Biochemist: The target is bacterial 2-amino-4-hydroxy-6-hydroxymethyldihydropteridine pyrophosphokinase.

Its sequence is: MNVAVISLGSNIDAQRSIDKALSLMKQYFEVNTVSSLIKTEPIGFTDQPEFLNGALKISTSMQRDELNKLLKQIEDEMGRDREAPKFGPRIIDLDIVVWNTEIIDNDYYERSFLRDAVDEVLSDV

The starting minibinder, of 91 residues, is: MRFRVVVYRDENGIIVVRADPLDPVETPADKARALRLGDKAMEAAVAVFLKVSRAKYPGESPEQLAKHRMRLVFEIDVDDDGNLTWEIVEQ

Backbone model:
């Protein structure tokens, strides 16, 4: 059995997108823990869309490459089967951040909200 | 630059964070600075919020913690090097 922490991010219909991604993930995996979701509201004078971040911890018998392929497949399925976004940012981002005990995505070190979410699901010591 | 930062859980348990500058933001340079430093302020506030939440409800999972409606208001001063000081002004 392998343990993975997978980041989720969305800035297009973010709550609905994250809920759908979690529902699909639960069909494929034993989901051990889902982090708090973190939403950043725009600083006053900006028109930036909201961004929603989170992480989940899963157990799987898959190898990392198999899991990565499946995550890409889920991303594609969500892009093809929904009311399409017009242009720009992604509907859903699913990335492996931690594989077993190893942090494999540099975003962990560089993105504070991602790090907070990942640390929350890794709260086992 | 000084910010008022609010962090709370909404009705769905989502942590929402918002920063508002307390100093005037008038020029395009001021706006760019406010965005850059505001991000730092929000990062610090969320980190403290999570720590306070865990201390208040020890041993609870993220799902359990999400059910507690919690709100903190900070004043945070961030300098151009990213150094910051903060104070919780409402709980």
């Amino acid at each position: 059995m392998n343990v993975a922490v997978i980041s989720l991010g969305s800035n297009i219909d973010a709550q609905r997108s994250i809920d759908k991604a979690l529902s699909l993930m639960k069909q494929y995996f034993e989901v051990n823990t889902v982090s708090s979701l973190i939403k950043t509201e725009p600083i006053g004078f900006t028109d930036q869309p909201e961004f929603l971040n989170g992480a989940l911890k899963i157990s799987t018998s898959m190898q990392r490459d198999e899991l990565n392929k499946l995550l890409k497949q889920i991303e594609d399925e969500m892009g093809r089967d929904r009311e399409a976004p017009k242009f720009g940012p992604r509907i859903i981002d699913l990335d492996i951040v931690v594989w077993n005990t190893e942090i494999i995505d540099n975003d962990y070190y560089e993105r504070s909200f991602l790090r907070d979410a990942v640390d929350e699901v890794l709260s086992d010591v | 630059m000084r910010f008022r930062v609010v962090v709370y859980r909404d009705e769905n348990g989502i942590i929402v964070v918002r920063a508002d500058p307390l100093d005037p933001v008038e020029t395009p340079a001021d706006k760019a600075r406010a965005l850059r430093l505001g991000d730092k302020a929000m990062e610090a506030a969320v980190a403290v919020f999570l720590k306070v939440s865990r201390a208040k409800y020890p041993g609870e999972s993220p799902e359990q913690l999400a059910k507690h409606r919690m709100r903190l208001v900070f004043e945070i001063d961030v300098d151009d090097d990213g150094n910051l000081t903060w104070e919780i002004v409402e709980q």

Structural biologist: Every structure and binding effect here is a model's prediction, with nothing measured.

Biochemist: With the starting design as the template, what does G38A do in the binder's first helix?

Structural biologist: G38 only grazes target I43, and the edit is predicted to be neutral. Alanine makes similarly faint contact. Binder D39 gains a hydrogen bond to target S112 while binder M42 loses target I43, changes that may offset each other.

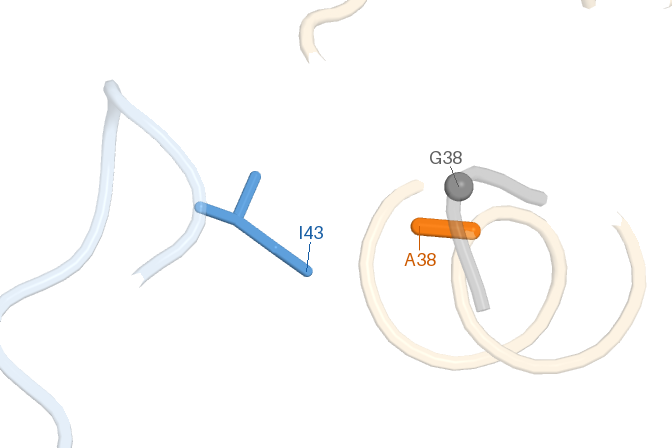
G38A is shown near target I43, with the old residue gray, the new one orange and the target blue. Only one of the repeated predictions is pictured each time, with dashes for its possible hydrogen bonds; some don't hold up in repeat predictions, and the text doesn't count them.

Biochemist: What about introducing a charge in that helix with L50K?

Structural biologist: L50 rests against target D116. Lysine is predicted to be tolerated, without improving on the template. It forms a salt bridge with target E120, while binder R9 loses its hydrogen bond to target S36. Ion pairing may only just repay the cost of shedding water.

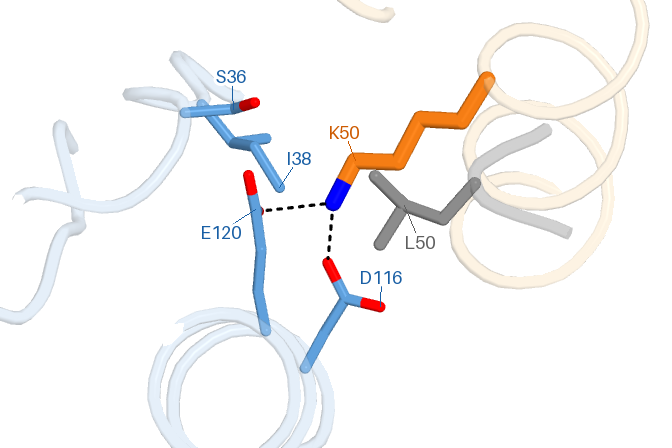
L50K is shown with target S36, I38, D116 and E120.

Biochemist: E43D keeps the charge but shortens the side chain. Does that matter?

Structural biologist: E43, in the first helix, lies against target S112 and F113. The predicted effect is neutral. Aspartate retains S112 and hydrogen-bonds to the F113 backbone, but sits near target D116, where repulsion between negative charges may cancel the gain.

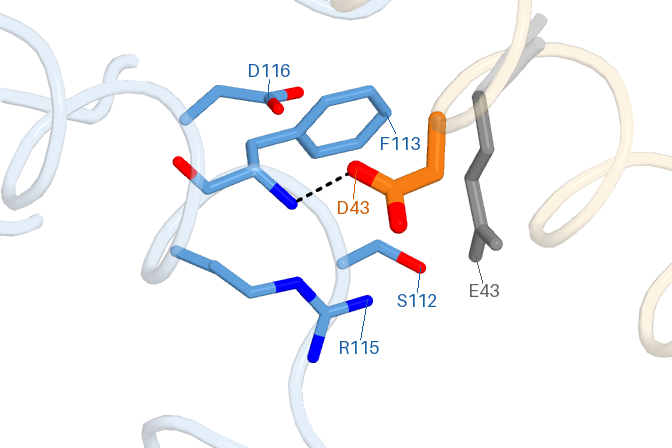
E43D is shown with target S112, F113, R115 and D116.

Biochemist: How does V16Y fare in the binder's second strand?

Structural biologist: V16 contacts target K39 and E41. Tyrosine is predicted to destabilize the complex severely. It keeps K39 but loses E41, and the bond from binder R9 to target S36 disappears. Valine favors strand geometry, and a bulky ring probably fits poorly where the two backbones pair.

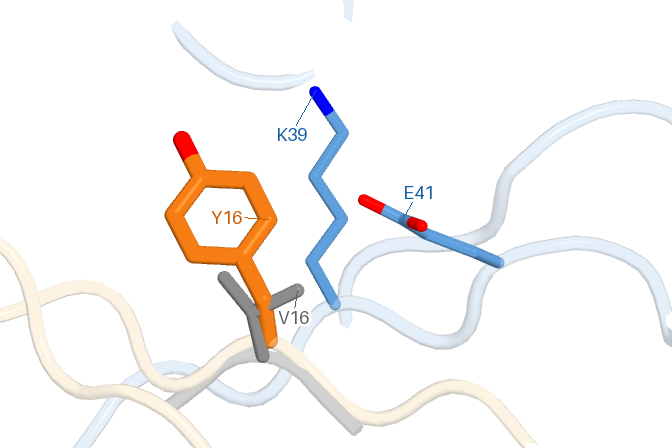
V16Y is shown beside target K39 and E41.

Biochemist: And next door, V17K?

Structural biologist: V17 makes backbone hydrogen bonds with target K39 and E41 and leans on T40. The edit is predicted to be deleterious. Lysine keeps these contacts, reaches target I38 and hydrogen-bonds to T40, but binder V46 loses target F113, and binder R9 loses target S36. A long, charged side chain may disrupt the surrounding nonpolar packing.

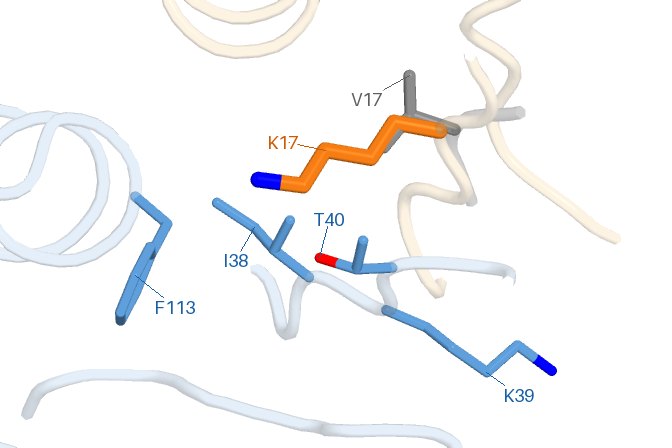
V17K is shown with target I38, K39, T40 and F113.

Biochemist: What does P21Y do farther along that strand?

Structural biologist: P21 has only glancing contact with target I43. Tyrosine is predicted to be tolerated, leaving the template unchanged. Its ring settles against I43, but binder L35 loses target T46, so the variant seems to trade one contact for another.

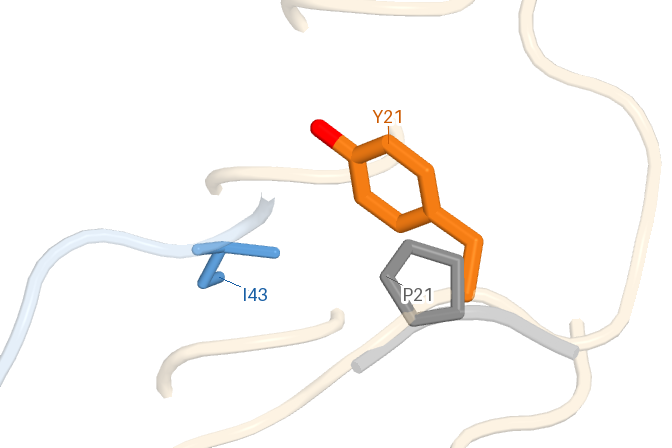
P21Y is shown next to target I43.

Biochemist: Back in the first helix, what happens with D39Q?

Structural biologist: D39 just brushes target I43. The edit is predicted to stabilize the complex greatly, and this variant becomes the template. Glutamine only skims target I43 and F113, so the contacts do not explain the gain. One possibility is that a neutral amide is easier than a charged carboxylate to accommodate beside these hydrophobic residues.

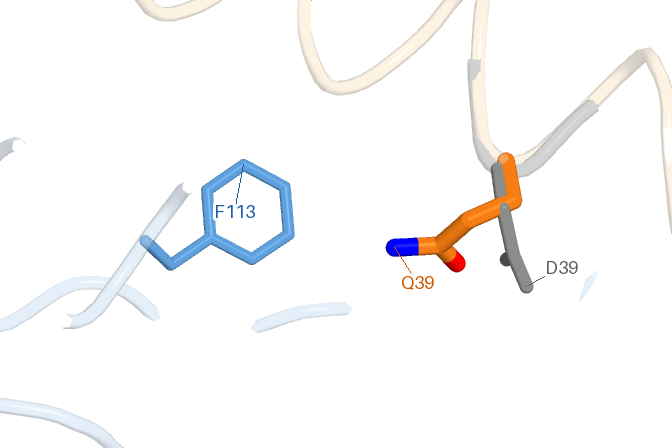
D39Q is shown near target F113.

Biochemist: With Q39 in the binder, what about L35V in the same helix?

Structural biologist: L35 lies across target I43, F45 and T46. The prediction is neutral. The shorter valine hardly reaches I43, and binder A34 loses target F45. Apparently this part of the loop contact can loosen at little cost.

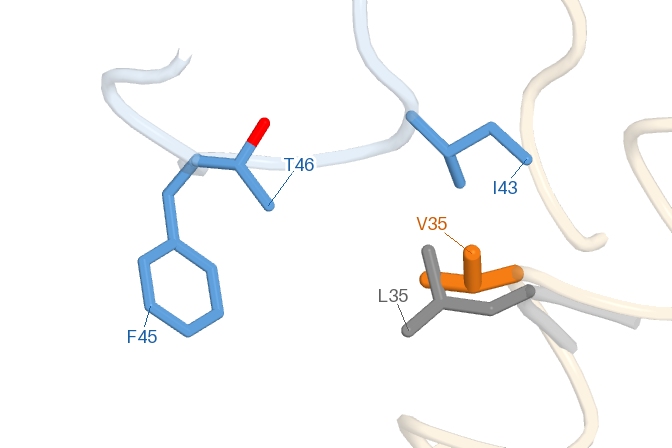
L35V is shown with target I43, F45 and T46.

Biochemist: What if binder position 38 gets a longer side chain, with G38M?

Structural biologist: Glycine scarcely meets target I43, and methionine, like alanine earlier, is predicted to be neutral. It does reach I43 fully, but binder L35 loses target I43 and T46, and binder V25 loses target F45. The added bulk seems merely to redistribute packing.

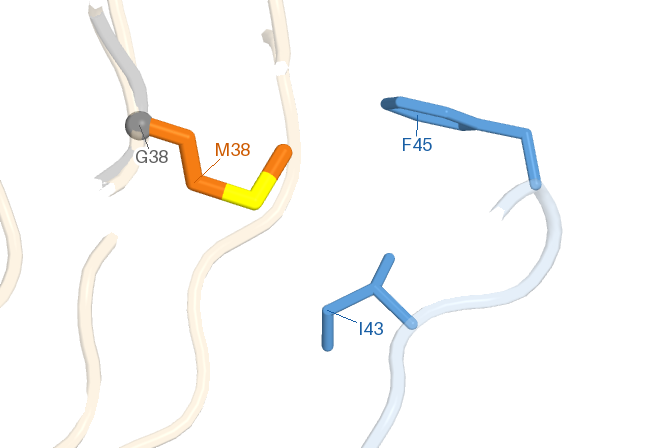
G38M is shown beside target I43 and F45.

Biochemist: How about L65M in the binder's second helix?

Structural biologist: L65 is in marginal contact with target E120. The edit is predicted to be tolerated, with no gain. Methionine finds no lasting partner on the target, suggesting that this position contributes little directly.

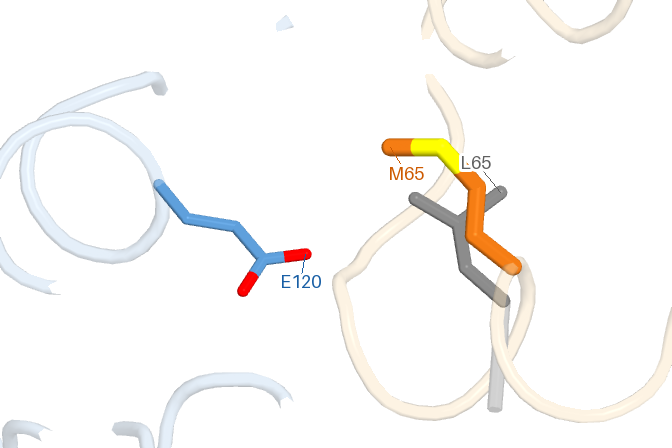
L65M is shown near target E120.

Biochemist: What does I15F do in the second strand?

Structural biologist: I15 sits against target S36 and I38, and its backbone pairs with target L37 and K39. Phenylalanine is predicted to be highly damaging. It preserves those contacts and adds packing against L37, yet binder P62 loses target T33 and S35. The ring may nudge the binder out of its preferred fit.

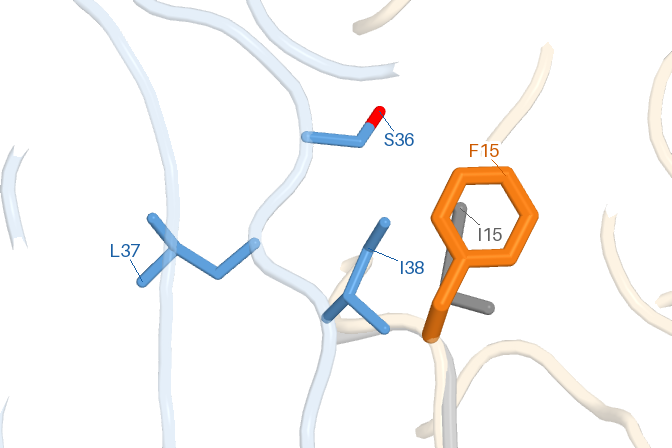
I15F is shown with target S36, L37 and I38.

Biochemist: And M42H, in the first helix?

Structural biologist: M42 rests on target T40 and I43. Histidine is predicted to be neutral and keeps both partners. Binder V46 gains target I38, while binder K31 and A34 lose target F45. A moderately polar ring can apparently cover this patch about as well as methionine.

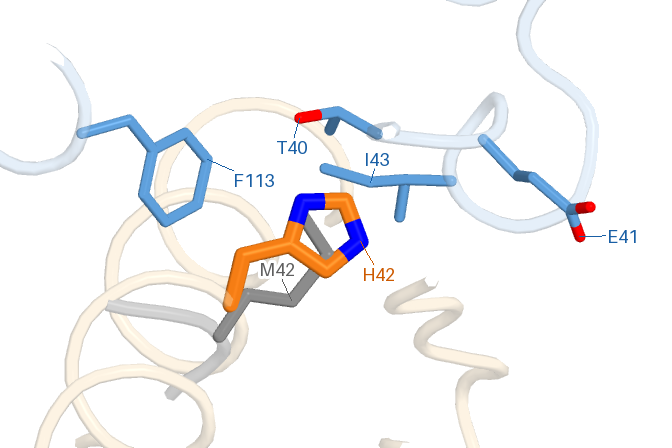
M42H is shown with target T40, E41, I43 and F113.

Biochemist: R54Q removes a positive charge from that helix. What follows?

Structural biologist: R54 has no persistent contact with the target, and the predicted effect is neutral. Glutamine only brushes target E120, so the position is probably too peripheral for this edit to matter.

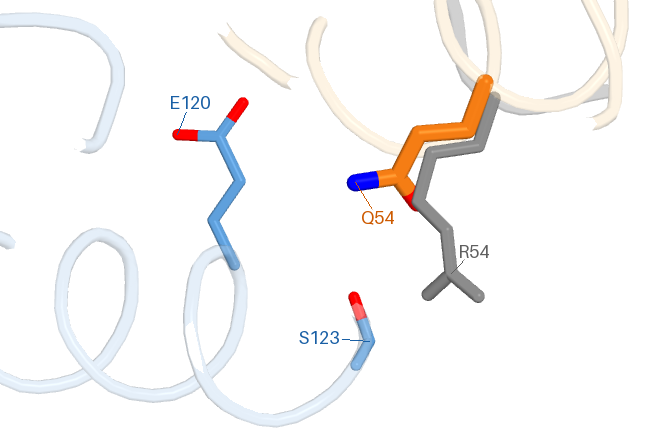
R54Q is shown near target E120 and S123.

Biochemist: What about P62I in the second helix?

Structural biologist: P62 touches target T33, S35 and E120. Isoleucine is predicted to be advantageous, and it joins Q39 in the template. It gives up T33, keeps S35 and E120, and adds target V121 and D124, with its backbone hydrogen-bonding to D124. Proline has no amide hydrogen to donate, so both the freed backbone and the new packing may help.

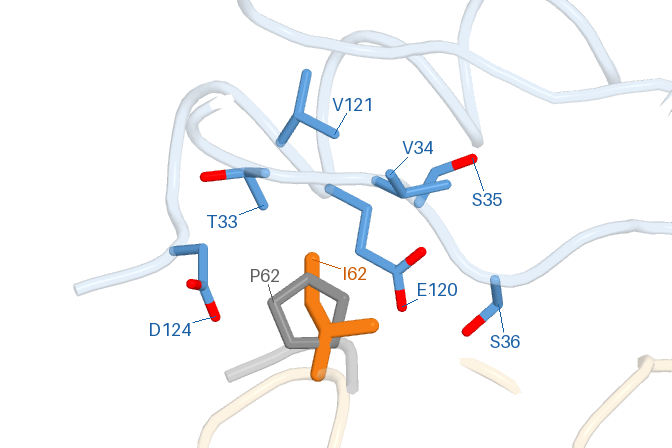
P62I is shown with target residues including T33, S35, E120, V121 and D124.

Biochemist: How does I15F behave on this template?

Structural biologist: Binder I15 still contacts target S36 and I38 and pairs with L37 and K39. The edit is again predicted to destabilize the complex severely. Phenylalanine retains those contacts, but binder I62 loses target V121. Both I15F variants disturb binder position 62, suggesting that bulk in the strand affects how the second helix sits.

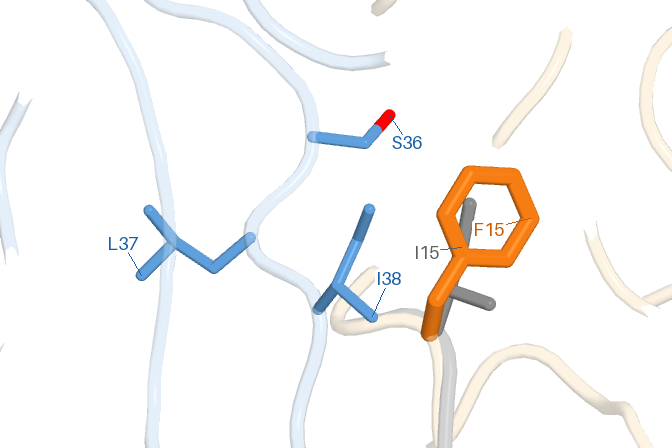
I15F is shown beside target S36, L37 and I38.

Biochemist: What is the effect of A47H in the first helix?

Structural biologist: A47 lightly touches target D116. The edit is predicted to be neutral, although histidine forms a hydrogen bond with D116. That bond may simply replace those both groups would make with water.

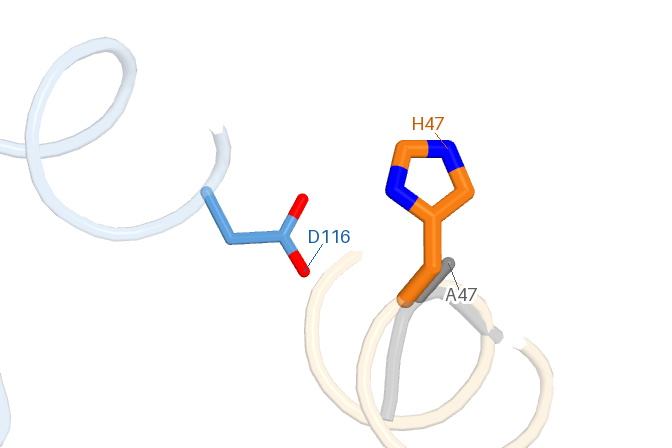
A47H is shown next to target D116.

Biochemist: And I14M, in the second strand?

Structural biologist: I14 leans against target L37. Methionine is predicted to be tolerated but is not carried forward. It extends to target K39 and L52 as well as L37, though restraining its flexible side chain may offset the broader contact.

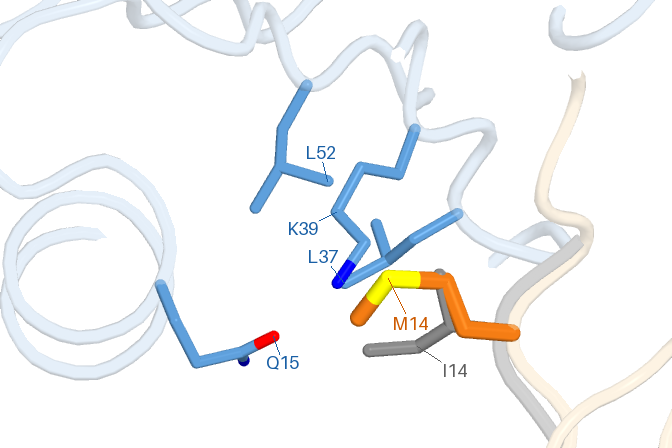
I14M is shown with target Q15, L37, K39 and L52.

Biochemist: What does T27S do in a binder loop?

Structural biologist: T27 makes no sustained contact with the target. The prediction is neutral, and serine makes none either, so the missing methyl group probably lies outside the interface.

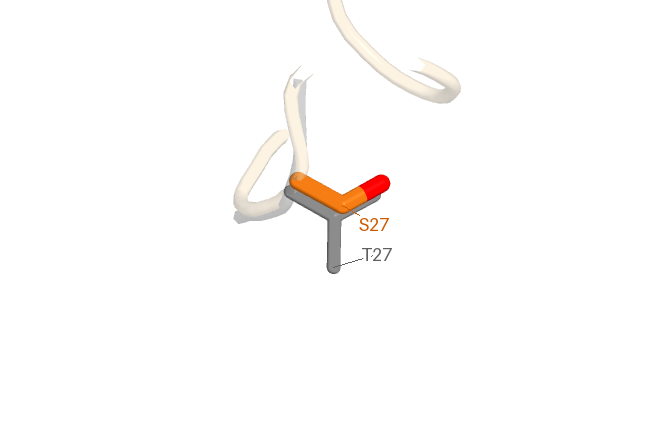
T27S is shown with no target residue close enough to draw.

Biochemist: How does I62H compare with the template?

Structural biologist: Binder I62 contacts target S35, E120, V121 and D124, with a backbone hydrogen bond to D124. Histidine is predicted to be neutral, so isoleucine stays. Histidine loses V121 but keeps the backbone bond and adds hydrogen bonds to target T33, D124 and the V34 backbone. Such different residues may fare alike because they share that backbone bond, or because polar contacts replace nonpolar ones.

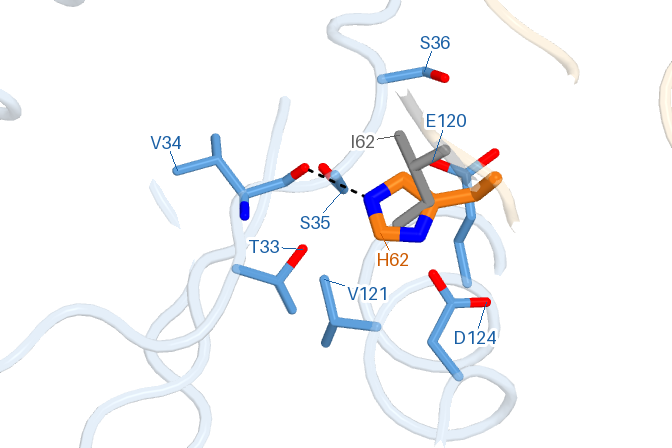
I62H is shown with target residues including T33, V34, S35, E120 and D124.

Biochemist: Which design is best overall?

Structural biologist: The variant carrying D39Q and P62I is predicted to form a far more stable complex than the starting design, and its interface is modelled with confidence.

Its sequence is: MRFRVVVYRDENGIIVVRADPLDPVETPADKARALRLGQKAMEAAVAVFLKVSRAKYPGESIEQLAKHRMRLVFEIDVDDDGNLTWEIVEQ

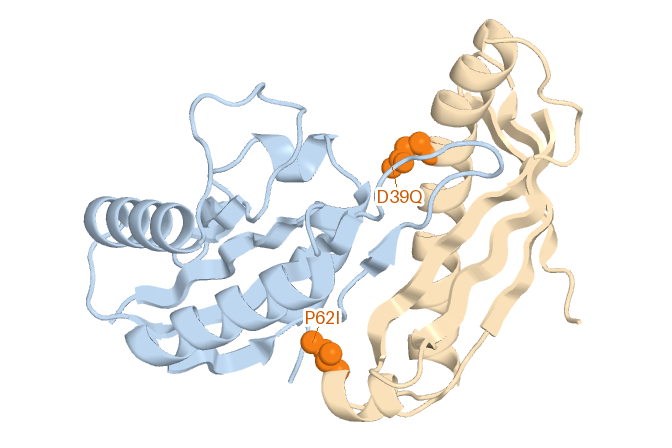
The whole final complex is shown with the target pale blue, the binder pale orange and the side chains from D39Q and P62I as orange spheres.

Biochemist: What does this target want from a binder?

Structural biologist: The predictions favor a binder strand whose backbone pairs with target L37, K39 and E41, carrying compact, branched, nonpolar side chains: I15, V16 and V17. Aromatic rings at 15 or 16 and lysine at 17 are the choices to avoid, even when the backbone pairing survives.

In the first helix, binder M42, E43 and V46 together cover target I38, T40, I43, S112 and F113. Beside that largely hydrophobic patch, the predictions strongly favor neutral glutamine over aspartate at binder position 39. In the second helix, they favor a residue at position 62 whose backbone can bond to target D124, with isoleucine preferred to proline and histidine doing about as well as isoleucine.

Binder positions 14, 21, 35, 38, 42, 43, 47 and 50 appear forgiving of the edits tried. An extra hydrogen bond, salt bridge or nonpolar contact among them brings no clear predicted gain, so the modelled priorities are the strand's fit, a neutral side chain at 39 and the contact around 62.